How can a small protein grip a surface where oily patches lie right beside charged side chains? That is the problem posed by this site on a Mor transcription activator domain-containing protein from Hydrogenovibrio.

Target: MPETAYVEDDLSVVERVNQAVGFNATNELCARFGGRTFYVPANPSDKHIITILLGKQKAMRLGELIGGQSIELPALREVRKIKEEDRICRLYAIGATDREIFDTFDISKSQLDRLKKRNKSLIEAYIIIIDKNCGLFSSLKGGK

Starting 76-residue minibinder: RIFKIREVEEILAKLPPKEQKQGINLMKFILGLEDIPNENLADIEINESDIKHLIIAFRKFPPFLSVADELRRMIQ

Here is the predicted structure of the unmutated complex.
């Protein structure tokens, strides 16, 4: 039985997304995609970024409720920590080292180790995305 | 301090066309702007932390070392 039955057209996109996937997942989407339009597939694959960010069940639920559409999410200031973690994952995907991140940001070794462990699948997804989009990743031999 | 992506695009514009295109794509990836059309990038505001992320990223690829150096000077 759906907790959110009918939503009127005047509910914001973020309220509809929150009803579909919950507060934490909505914050992760806003952190990643806030302030711009992104497309929600009706049947997201296991390797799609929304599946990696939200998990399969929530990605499928989002696809069921608003899939096949492009939506716009607000930029939420309260998700700064999630956004910064996402940015660090992207740096790891292009081959950044712990030292490079230490020297630039206020973050500890233990925090980085935990971040890498909980985001292993996200980093792997970003490696695929950057390799597809940029062609520069093939010059990095350290990933083998 | 607040910057605009136009400032990074101007630095990238000094590179040959292939490297310029690759650099734009790398910047968009690092900043999470993959879904923004290139013509809509210039007025997007970014902060010093965003520039620091770009410096790390561009230094990983030899064609972009000069870009990383220019970005470092920009935030000094």

Every structure and outcome here comes from computation, with nothing measured. Each round makes swaps in the template, the best design so far. Residues numbered above 76 belong to the target, and the others named belong to the binder.

At the start, binder helices 2 and 3 cover the target's L91 and I94, loop residues reach L136, and salt bridges engage R87, R90 and E100.

## Round 1: N25S and F29N

What do N25S and F29N do on helix 2? Predicted binding is stronger, and both enter the template. S25 keeps the hydrogen bond to the N133 backbone and adds contact with C134. N29 gives up the ring's contacts with I94, Y126 and I129 but hydrogen-bonds to N133. Small polar groups may suit this spot, though neither swap can be credited alone.

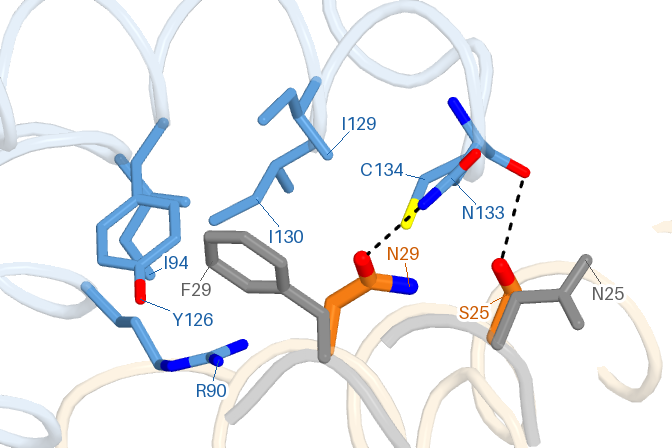
N25S and F29N near R90, I130, N133 and C134, with old side chains gray, new ones orange and target residues blue. Here and below, any dashes link polar atoms that lie close in one sampled model; some don't hold up in repeat predictions, and the text doesn't count them.

## Round 2: S49R

How does S49R fare on helix 3? It brings a predicted gain and joins the template. Serine only grazes F105, whereas arginine rests against it and forms a salt bridge with E84. Helix 2 contacts also shift, with Q22 bonding to the C134 and G135 backbone, so the bridge need not be the cause.

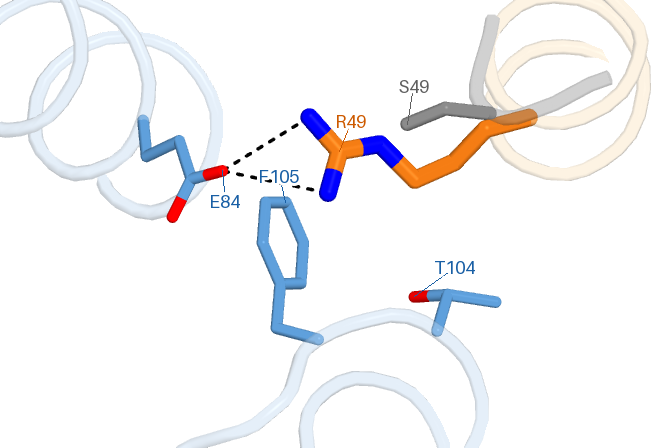
S49R with E84, T104 and F105.

## Round 3: N29W

What follows from N29W on helix 2? The predicted loss is large. Tryptophan reaches Y126 and I129, much as phenylalanine did, but both N29's and S25's hydrogen bonds to N133 disappear. A bulky ring seems a poor trade for these polar links.

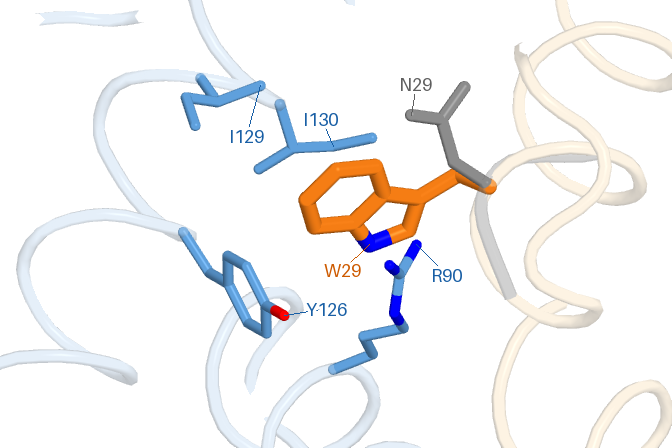
N29W near R90, Y126, I129 and I130, with the old binder overlaid on the new pose.

## Round 4: F61N

What about F61N, in the loop after helix 3? Predicted binding is essentially unchanged, so the template stays. Phenylalanine lies against I94, L136 and F137, while asparagine just brushes the last two. The ring appears dispensable.

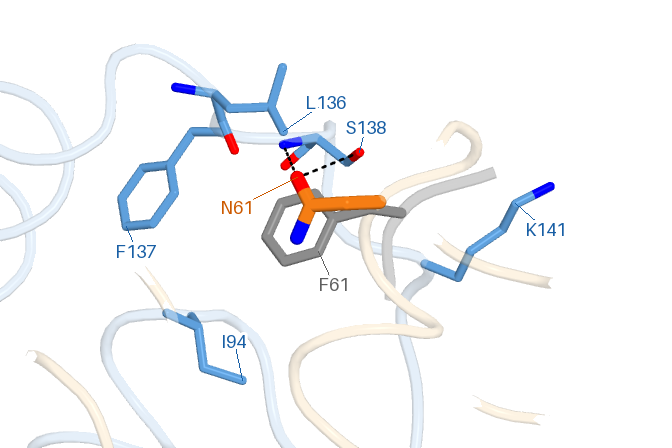
F61N with I94, L136 and F137.

## Round 5: Q22V and I30N

How do Q22V and I30N affect helix 2? Predicted binding is weaker. Valine still touches L136 but cannot make glutamine's hydrogen bonds to the target backbone. N30 largely withdraws from R90, L91 and I94, where isoleucine nestles. Either change could be responsible.

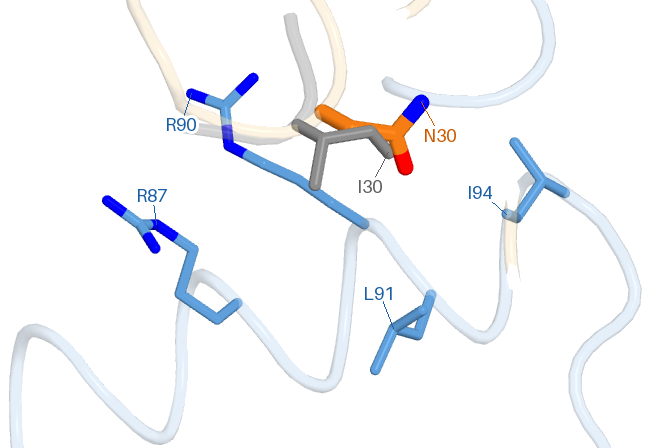
I30N with R87, R90, L91 and I94.

## Round 6: F61Y

What does F61Y do in the loop? The predicted effect is neutral, and F61 stays. Tyrosine keeps L136 and F137 but leaves I94, and its hydroxyl finds no target partner.

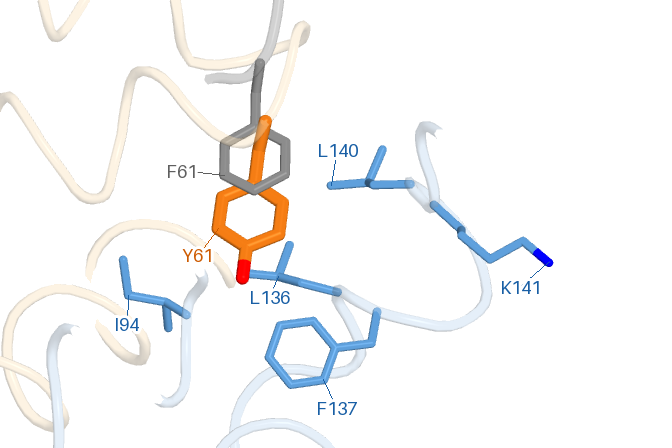
F61Y with I94, L136 and F137.

## Round 7: E34Q and R49N

What comes of E34Q, in the loop after helix 2, with R49N on helix 3? Predicted binding is much weaker. The salt bridges from E34 to R90 and from R49 to E84 both become neutral hydrogen bonds, and H53 loses its bond to R87. Reduced charge pairing is a plausible cause, but this round cannot separate the swaps.

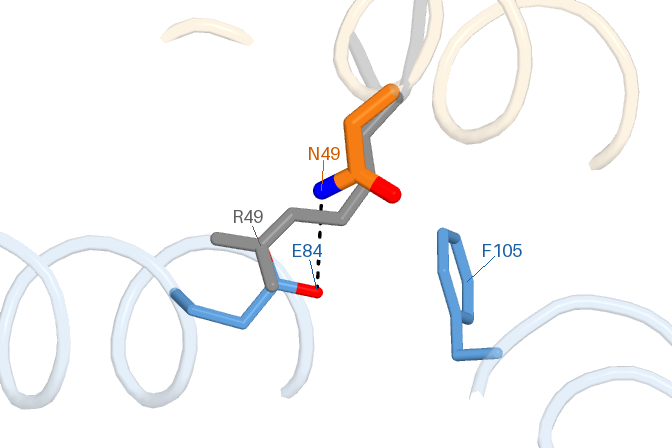
R49N near E84 and F105, with the old binder overlaid on the new pose.

## Round 8: H53F

How does H53F play out on helix 3? The result is a predicted loss. Phenylalanine keeps contact with R87, L91 and F105 and adds E84 and I88, but cannot make histidine's hydrogen bonds to R87 and T104. This pocket seems to prefer a ring with polar atoms.

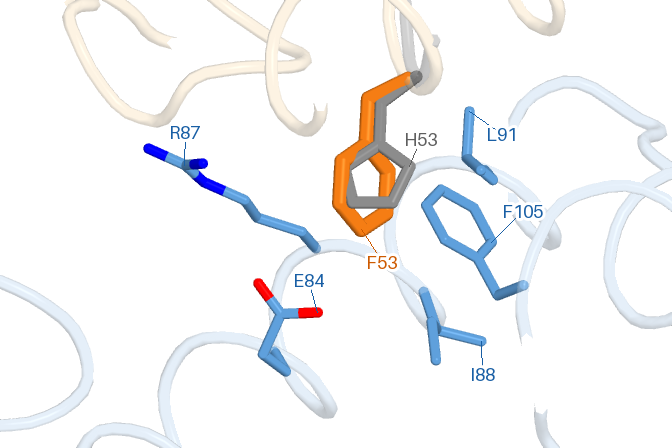
H53F among E84, R87, I88, L91 and F105, with the old binder overlaid on the new pose.

## Round 9: G32Y and I56H

What happens with G32Y in the loop and I56H on helix 3? The predicted effect is strongly negative. Where glycine hardly meets R90, tyrosine hydrogen-bonds to D86 and the backbone of K83 and R87. H56 keeps isoleucine's contact with E100 but loses A96. The contacts do not explain so large a drop, though replacing a flexible glycine might strain the loop.

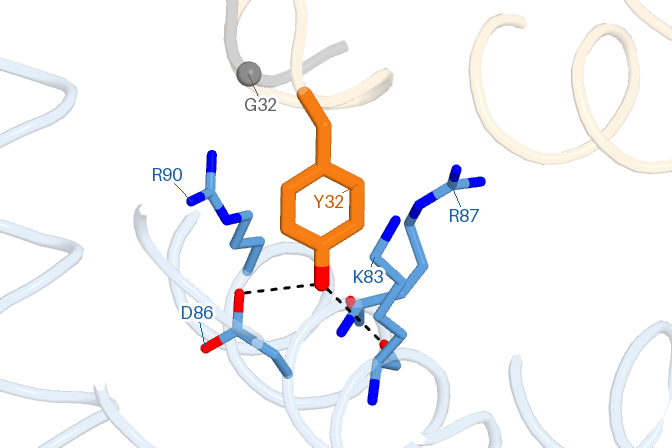
G32Y with K83, D86, R87 and R90.

## Round 10: L26D and F61Y

What if L26D on helix 2 accompanies F61Y? A large predicted loss follows. Aspartate keeps leucine's contact with C134 but loses L136, and Y61 makes no lasting target contact. Since F61Y alone is neutral, suspicion falls on L26D, which puts a charge beside a nonpolar patch.

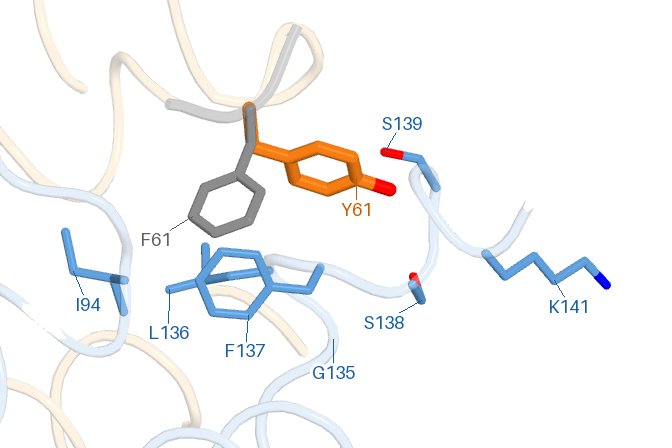
F61Y with I94, L136 and F137.

## Round 11: K60Y and F61L

How do K60Y and F61L fare at the end of helix 3? Predicted binding weakens. Y60 trades lysine's salt bridge with E100 for a hydrogen bond and leaves I94. L61 keeps L136 but exchanges I94 and F137 for L140. Because position 61 tolerates other swaps, losing the lysine is the likelier cause.

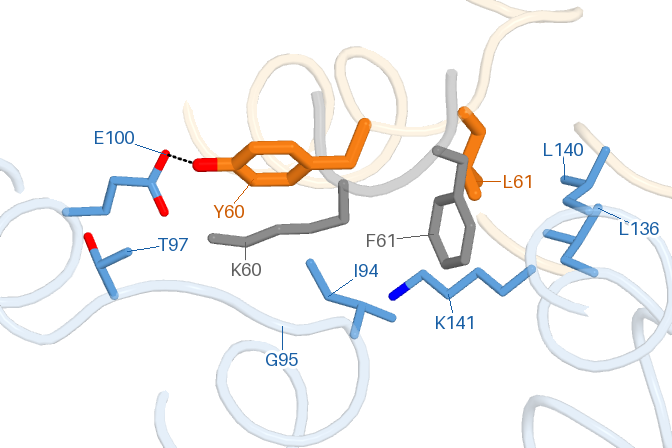
K60Y and F61L with I94, E100, L136 and L140.

## Round 12: I30T

What does I30T do on helix 2? Predicted binding holds level, and I30 stays. Threonine loses side-chain contact with R90 and L91 but keeps I94 and the backbone hydrogen bond to R87. A smaller branched residue apparently suffices.

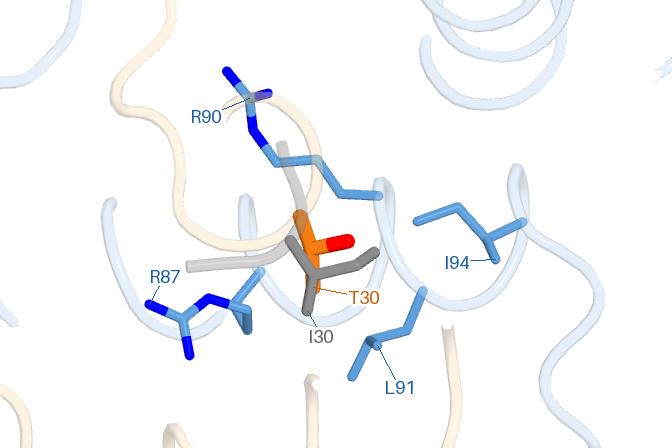
I30T with R87, R90, L91 and I94.

## Round 13: R49V and K52S

How does helix 3 respond to R49V and K52S? There is no clear predicted gain or loss, so the template stands. The E84 salt bridge and position 49's contact with F105 go, and both new residues merely skim T104, which K52 leans on. Neither long side chain seems essential, which points toward E34Q in round 7.

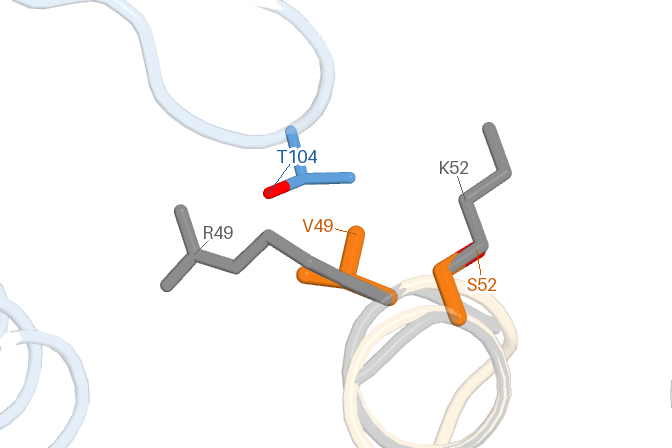
R49V and K52S near T104, with the old binder overlaid on the new pose.

## Round 14: L26F and F64W

What results from L26F on helix 2 and F64W in the loop? The predicted effect is negligible, and neither is kept. F26 adds I94 and I130 to leucine's contacts with C134 and L136, while W64 touches L136 as phenylalanine does. Contacts lost by Q22, I30 and I56 may offset the additions.

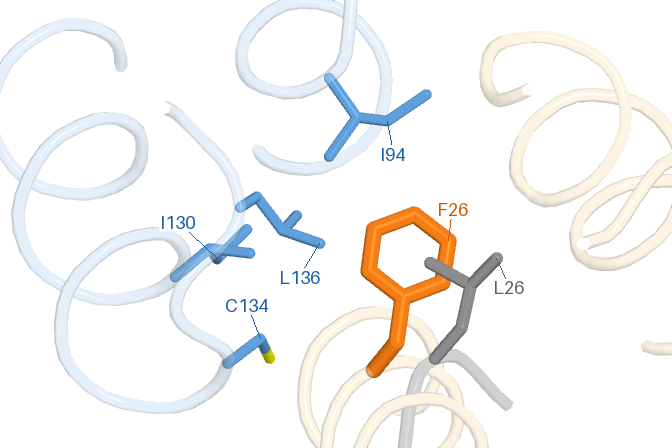
L26F with I94, I130, C134 and L136.

## Round 15: I56V

What does I56V do on helix 3? The predicted effect is negative. Valine, one carbon shorter, meets L91 and T104 instead of A96 and E100, and the hydrogen bonds from H53 to R87 and Q22 to C134 vanish. Isoleucine's shape may help seat the whole binder.

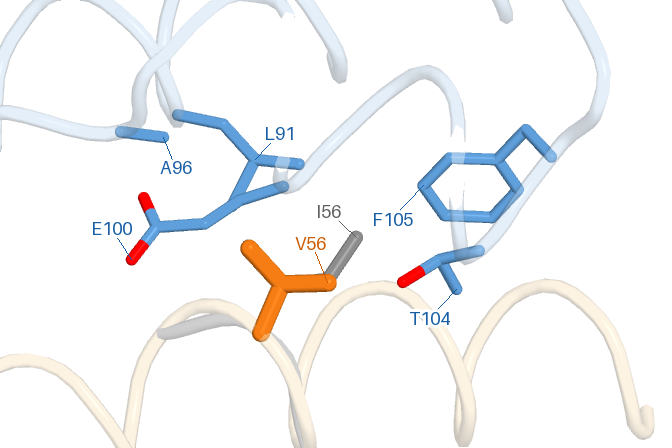
I56V near L91, A96, E100 and T104, with the old binder overlaid on the new pose.

## Round 16: R49A

What comes of R49A on helix 3? Predicted binding is about the same, and R49 stays. Alanine gives up E84 and F105 and has no stable target contact. The salt bridge again looks optional, leaving the gain in round 2 without a clear explanation.

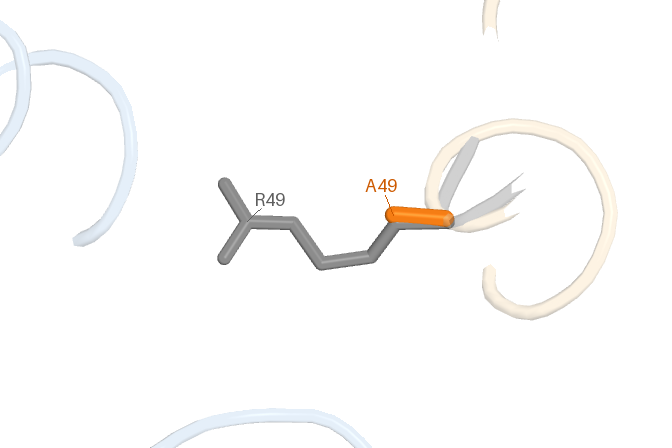
R49A, with the old binder overlaid on the new pose and no target residue near enough to draw.

## What the predictions favor

The best design overall carries N25S, F29N and S49R. Its predicted binding is much stronger than the start's, and its interface is modelled with confidence.

Final sequence: RIFKIREVEEILAKLPPKEQKQGISLMKNILGLEDIPNENLADIEINERDIKHLIIAFRKFPPFLSVADELRRMIQ

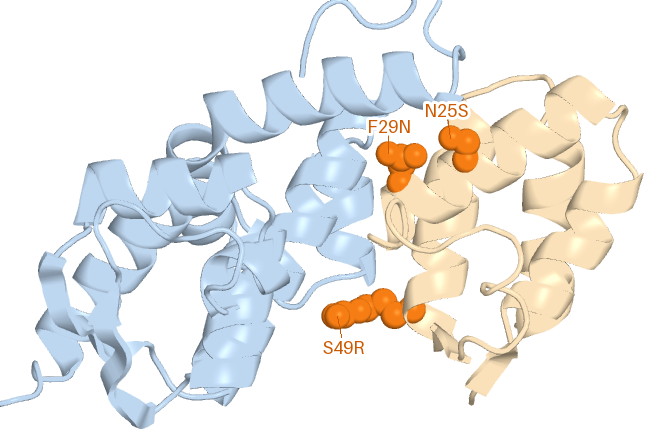
The final complex, with the target pale blue, the binder pale orange and side chains that differ from the start as orange spheres.

On helix 2, the predictions favor small hydrogen-bonding residues at 25 and 29 facing the target's N133, and a nonpolar residue at 26 against C134 and L136. On helix 3, they favor histidine at 53 between R87 and T104, and isoleucine at 56. Paired swaps suggest, less firmly, keeping an acid at 34 for R90, a base at 60 for E100, and glutamine at 22 for the target backbone.

Positions 49, 52 and 61 look forgiving, and 30 accepts threonine. The changes to avoid are a bulky ring at 29, phenylalanine at 53, valine at 56 and, probably, an acid at 26. Added contact alone does not bring a predicted gain here, especially when it costs hydrogen bonds.